# Fitting a minibinder to an acidic face of a bacterial toxin

How does a small protein grip a surface where carboxylates sit among aromatic and aliphatic side chains? Nonpolar groups generally benefit from burial, while charged groups give up their water reluctantly, and a binder has to cope with both at once. That is the problem posed by our target, a bacterial toxin, or possibly one domain of it.

Target sequence: MSEFDWNDEKNLFLEKTRGIGFEDVVFHIHNGDVLDVIRHPDKDRYPNQNIIILNVEGYVYLVPYVKEKGTRFLKTIIPSRKATREYLA

The starting design, a 73-residue helical minibinder: MSKEYLLKKAEFLYELRLQRLDKAVENFEKFLSKKGVSEEEKEKAVKNFRESYIRYVKTKYELAIEMIELMSQ

The predicted pose of the binder on its target:
Amino acid sequence: MSEFDWNDEKNLFLEKTRGIGFEDVVFHIHNGDVLDVIRHPDKDRYPNQNIIILNVEGYVYLVPYVKEKGTRFLKTIIPSRKATREYLA
Amino acid sequence: MSKEYLLKKAEFLYELRLQRLDKAVENFEKFLSKKGVSEEEKEKAVKNFRESYIRYVKTKYELAIEMIELMSQ
């Protein structure tokens, strides 16, 4: 059972449109680049989602995920100028 | 970013993408089975998907190496 999982079509879309995919996320998690993990602030829409605050080579990405039986299912990868200022200023 | 760091990352991504291959193909095959395509259509589409995925993985790695080499000059 893999530590992380994701939707492969979403992954390819993120690679095409943003130049970053879930494999990049796994690399940076293992590289020690996690700055924080928070509960998703919209608890009504996303009651069981957490967000990884991830430093990707000087820019911060938000990576929402859910836990499914010992696996973290990664939902998307969101670039954040605000989080970059807050965590890496 | 050092050349060694960038190579380490490129190799990590290559390996992880290859490790994902079987799962990605399995998920695609399950999707086709739910659509009710014939066994012949499914076999051909799965083969094409696997080949395209392998090309994608190799291309991403090759382009990463090219970029690293250009930046090192």

Every structure and binding outcome here is computed, and none is measured.

The binder's first helix supplies most of the starting interface, with some help from the second. Each design below makes one mutation in the template, meaning the best design so far. Target residues are labelled as such, and all others belong to the binder.

## The first helix beside target F27 and E57

Is predicted binding stronger or weaker with K9E?

Result: Much weaker. In the template, K9 forms salt bridges with target D24 and E57, rests against target F27 and H28, and hydrogen-bonds to that histidine. Glutamate still touches target F27, but brings a negative charge close to both acids, so repulsion is a likely cause. Nearby Y5 also loses its hold on target E57.

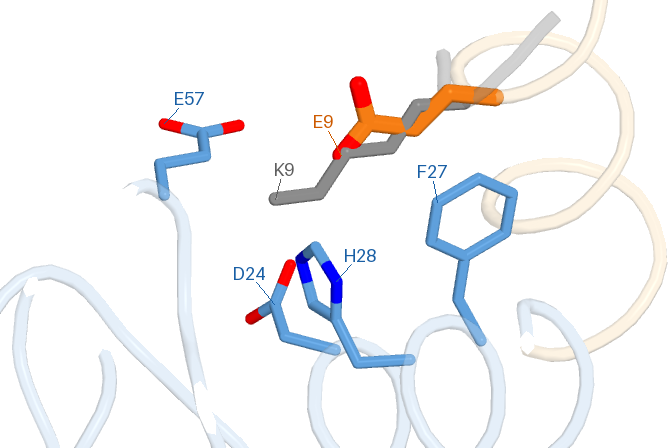
K9E beside target D24, F27, H28 and E57, with the old side chain in gray, the new one in orange and target residues in blue. Throughout, dashed lines are the polar contacts of just the one model drawn; the description keeps to bonds found in a majority of the models.

Is Y5S an improvement over the template?

Result: No, it is a predicted step backward. Y5, about a helical turn from K9, lies against target F27 and E57 and hydrogen-bonds to the latter. Serine makes no lasting contact with the target. It keeps a hydroxyl, but appears too short to span the gap.

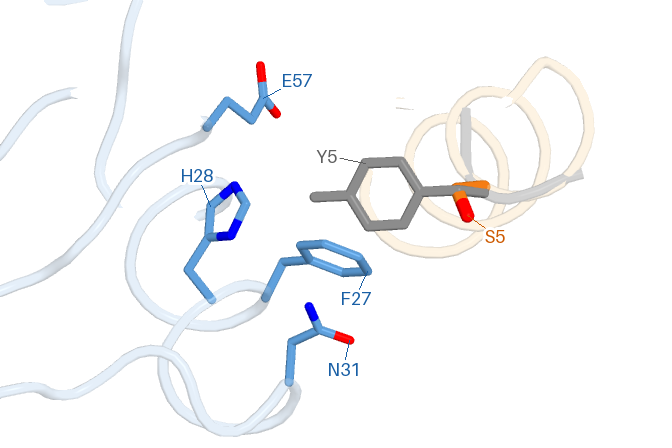
Y5S with target F27, H28, N31 and E57.

Does K9R make the binder less effective?

Result: Yes, it is predicted to be less effective. Arginine keeps the contact with target F27 and the salt bridge to target E57, but loses target D24 and H28. Elsewhere, Y5 stops leaning on target E57 and R17 loses its bridge to target E23, although Y56 gains a hydrogen bond to target E15. Positive charge alone seems insufficient: the broad guanidinium group may fit poorly where lysine's compact tip reaches several partners.

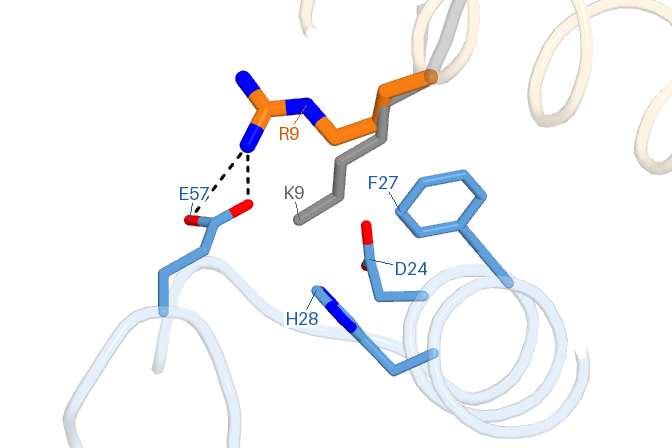
K9R with target D24, F27, H28 and E57.

Compared with the template, does Y5F improve binding?

Result: No, computed binding is on a par. Phenylalanine still lies against target F27 and E57, giving up the hydrogen bond, and the bridge from R17 to target E23 also drops out. Read alongside Y5S, this suggests that the ring does the useful work at position 5 and the hydroxyl is dispensable. The template keeps tyrosine.

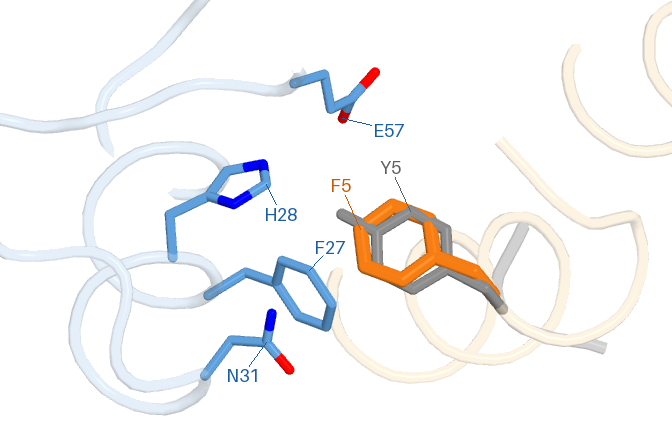
Y5F with target F27, H28, N31 and E57.

## Along the middle of the first helix

Does F12Y make binding stronger or weaker?

Result: Neither; the prediction is about equal. F12 covers a nonpolar patch formed by target V26 and F27. Tyrosine stays on target F27 and trades the contact with target V26 for a hydrogen bond to target H30. The gain and loss may cancel, and the mutation is not carried forward.

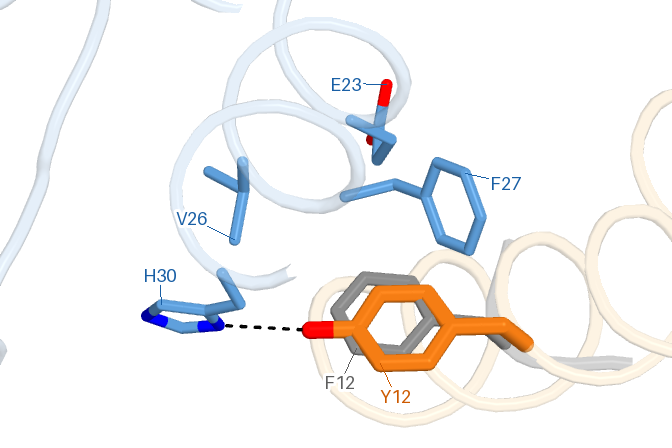
F12Y with target E23, V26, F27 and H30.

Is L13V a step up from the template?

Result: No, it is level in predicted binding, so leucine stays. Both side chains sit against target E23 and D24, suggesting that a smaller aliphatic group suffices. Meanwhile, K9's salt bridge to target D24 becomes a simple contact, and target E15 exchanges its bridge with K60 for a hydrogen bond with Y56. The interface appears able to absorb these rearrangements.

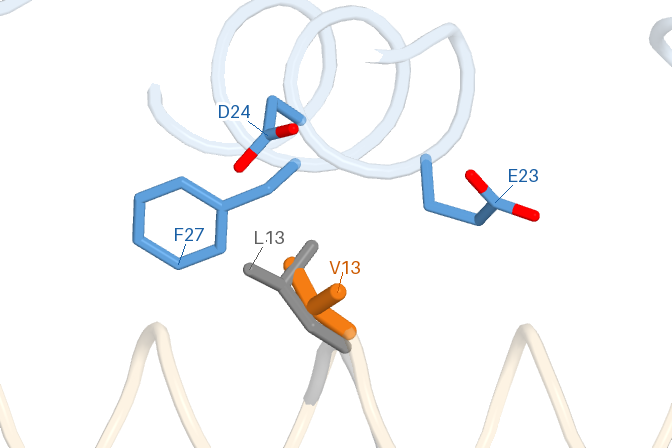
L13V with target E23, D24 and F27.

Does R20F leave the binder less effective?

Result: Yes, far less effective in the prediction. R20 forms salt bridges with target D5 and D8, lies against target W6 and hydrogen-bonds to its backbone. With phenylalanine, the binder cannot be placed reliably on the target, so there are no new contacts to interpret. A plausible reason is that the ring supplies neither the charge nor the hydrogen-bond donors of arginine.

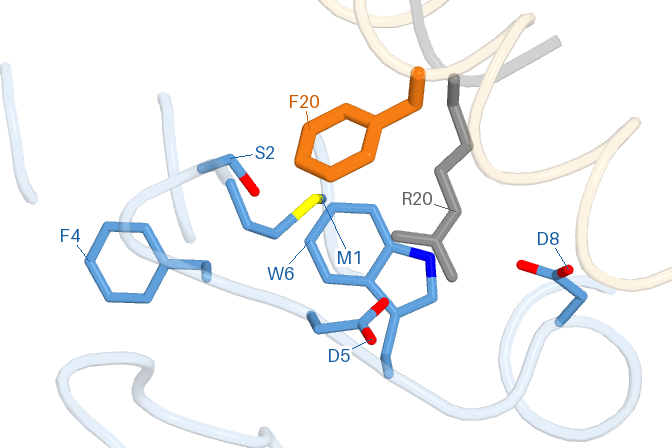
R20F with target F4, D5, W6 and D8.

Does L13W bind better than the template?

Result: No, modelled binding declines. Tryptophan keeps leucine's contact with target E23 and adds a hydrogen bond to target E15, but no longer touches target D24. K9 also loses its bridge to that aspartate. L13V loses the same bridge at no evident cost, so the likelier problem is a bulky ring that disturbs the overall fit around target D24.

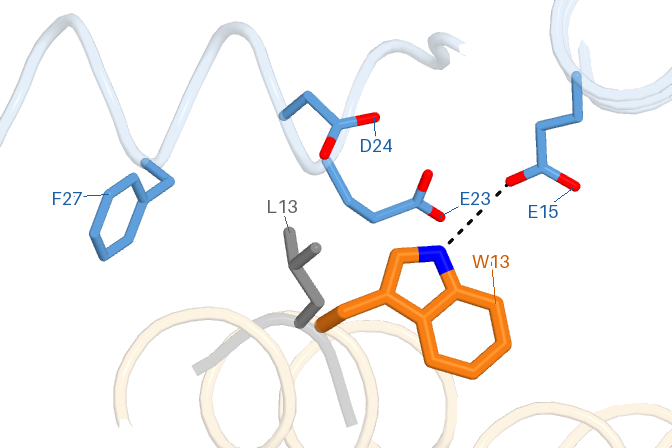
L13W with target E15, E23, D24 and F27.

Which word describes binding with R17N, stronger or weaker?

Result: Weaker, by a large predicted margin. R17 forms salt bridges with target E15 and E23 and runs alongside the latter. Asparagine only grazes target E23, and the binder shifts on the target. A short, neutral side chain probably cannot hold this part of the helix against the acids.

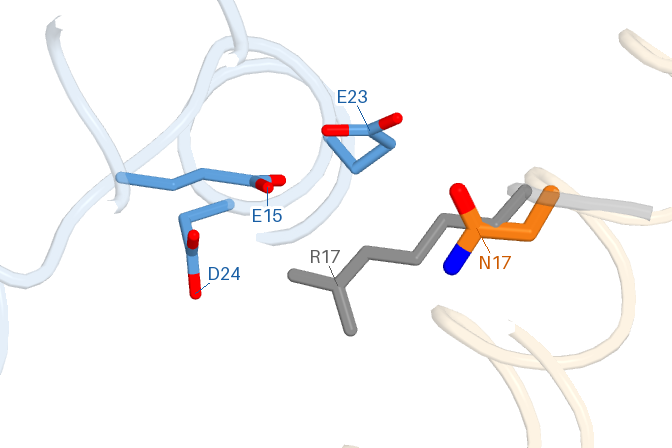
R17N with target E15, E23 and D24.

Is F12W an improvement on the template?

Result: No, it is a setback in computed binding. Tryptophan covers target V26 and F27, as phenylalanine does, and extends to target H30. These contacts do not explain the decline. The larger ring may sit less comfortably, but that is conjecture.

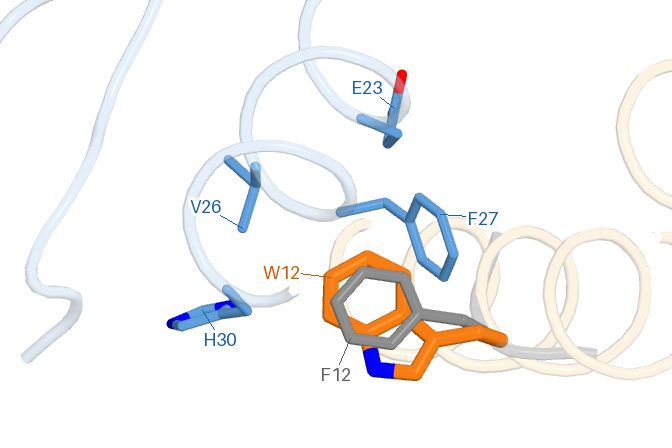
F12W with target E23, V26, F27 and H30.

## Positions 8 and 9, facing the target helix

Does K8Q reduce the binder's effectiveness?

Result: No, it is predicted to be about equally effective. K8 sits at the edge of the interface and just brushes target N31, while glutamine just brushes target F27. Neither seems to contribute much. The bridge from R17 to target E23 disappears without an evident penalty, as it does with Y5F. The template keeps K8.

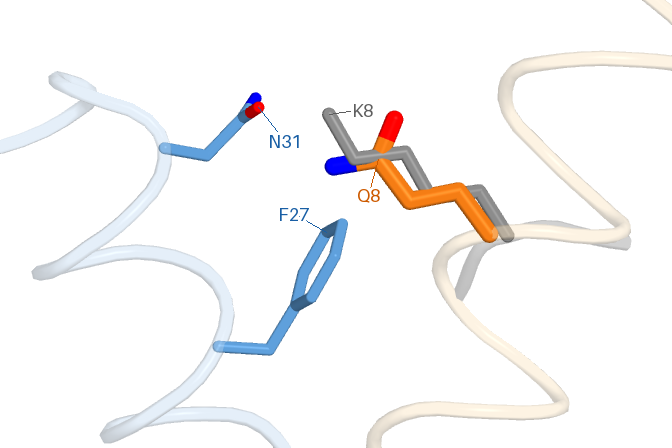
K8Q with target F27 and N31.

Set against the template, does K9M improve binding?

Result: No, predicted binding falls sharply. Methionine resembles lysine's flexible stem without its charged tip. It keeps the contact with target F27 but loses those with target D24, H28 and E57. As with K9R, Y5 stops leaning on target E57 and Y56 gains a hydrogen bond to target E15. The comparison points to the ammonium group as the source of much of lysine's value.

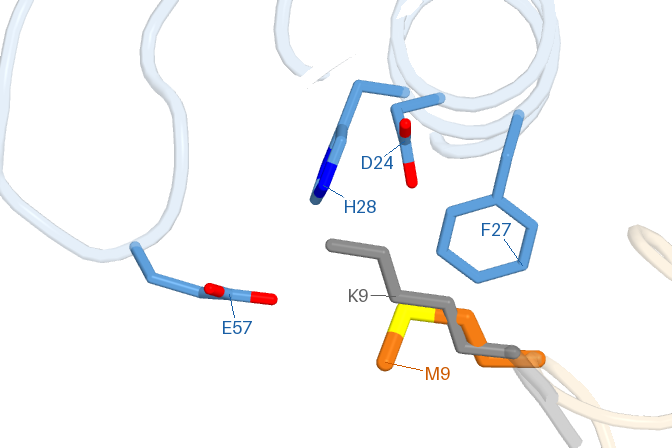
K9M with target D24, F27, H28 and E57.

Is binding stronger or weaker with K9P?

Result: Far weaker, as modelled. No dependable bound arrangement emerges. Proline removes the group that links target D24, H28 and E57, and it lacks the backbone NH that a helix normally uses for hydrogen bonding. Lost contacts and a distorted first helix could both contribute.

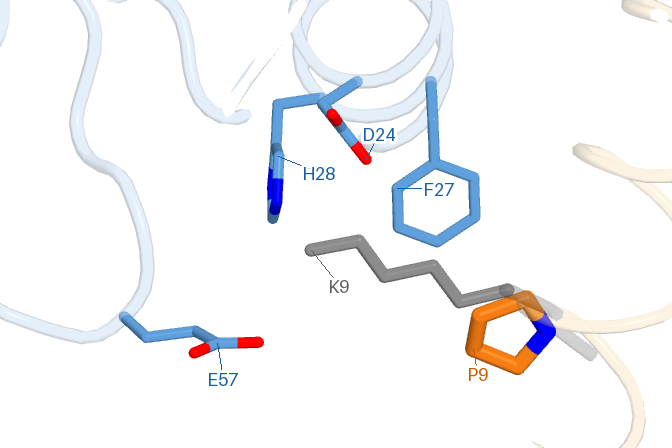
K9P with target D24, F27, H28 and E57.

## The second helix, outside the contact surface

Is L70E an improvement over the template?

Result: Yes, it is a predicted improvement, and this design becomes the template. Position 70 lies near the end of the second helix, where neither leucine nor glutamate makes a persistent contact with the target. The contacts therefore offer no explanation. A polar residue might suit the binder's own structure better here, but nothing establishes that.

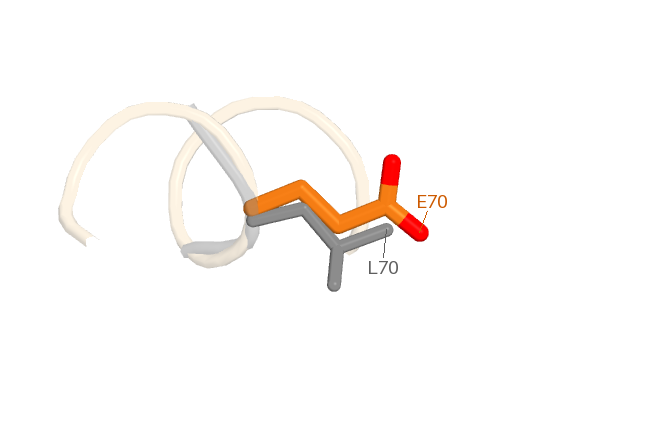
L70E, with no target residue close enough to be drawn.

## Facing the target's N-terminal segment

Does R20W, added to the L70E template, make the binder less effective?

Result: Yes, it is expected to be far less effective. Tryptophan rests against target D5 and W6 and hydrogen-bonds to target D8. However, arginine's salt bridges and its hydrogen bond to the target backbone are gone, and Y56 loses contact with target L12. Together with R20F, this suggests that aromatic surface cannot replace a positive charge beside these aspartates.

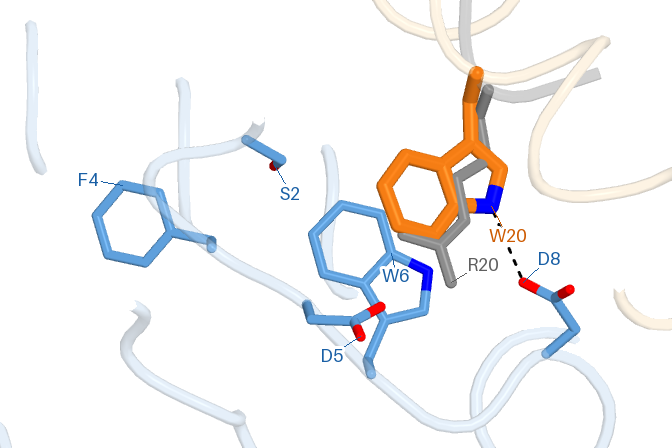
R20W with target F4, D5, W6 and D8.

Compared with the L70E template, does F31K improve binding?

Result: Yes, predicted binding improves, and the mutation is kept. F31, far along the first helix, has no stable contact with the target. Lysine in its place forms a salt bridge with target E9. The gain plausibly comes from extending the interface to an acid that the binder previously left unpaired.

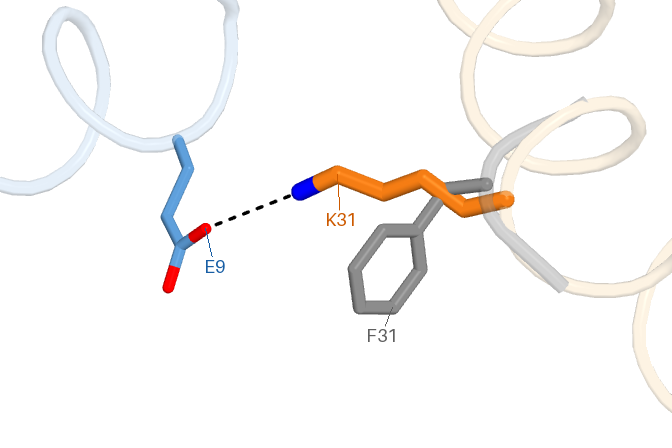
F31K with target E9.

## The whole interface

The best design combines F31K/L70E. It is predicted to bind far better than the starting design, and its interface is modelled with confidence.

Final sequence: MSKEYLLKKAEFLYELRLQRLDKAVENFEKKLSKKGVSEEEKEKAVKNFRESYIRYVKTKYELAIEMIEEMSQ

The original contacts largely survive, including M1 against target E57, and K31 adds its bridge to target E9. F12 now also touches target H30, while R17 bridges to target E15 and simply rests against target E23.

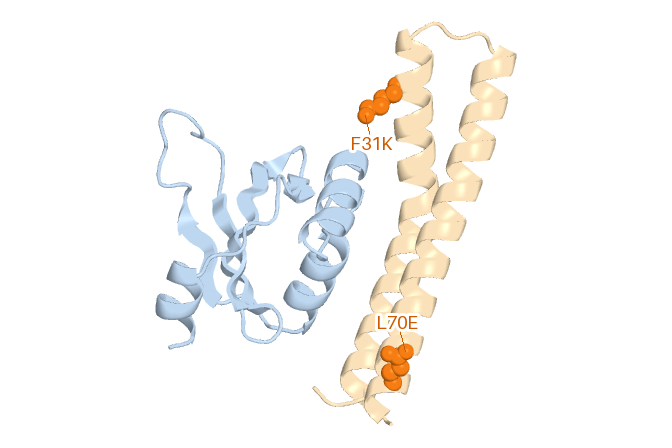
The final complex, with the target in pale blue, the binder in pale orange and the side chains changed by F31K/L70E as orange spheres.

## What this surface wants from a binder

The predictions favor positive side chains placed to meet particular target acids. Three positions appear to carry the interface: lysine at 9 among target D24, H28 and E57, arginine at 17 beside target E15 and E23, and arginine at 20 against target D5, W6 and D8. Every replacement tried at these positions lowers predicted binding, even arginine for lysine. Lysine at 31 extends the pattern to target E9. K23 and K60 also pair with acids, target D5 and E15 respectively, though no mutation tests them.

Between the charges, the predictions favor moderately sized side chains that lie snugly against the target: tyrosine or phenylalanine at 5 and 12, around target F27, and leucine or valine at 13. Position 8 accepts lysine or glutamine. Away from the interface, glutamate is favored over leucine at 70, for reasons that remain unclear.

They argue against removing or reversing the key positive charges, putting proline at 9, shrinking position 5 to serine, and enlarging 12 or 13 to tryptophan.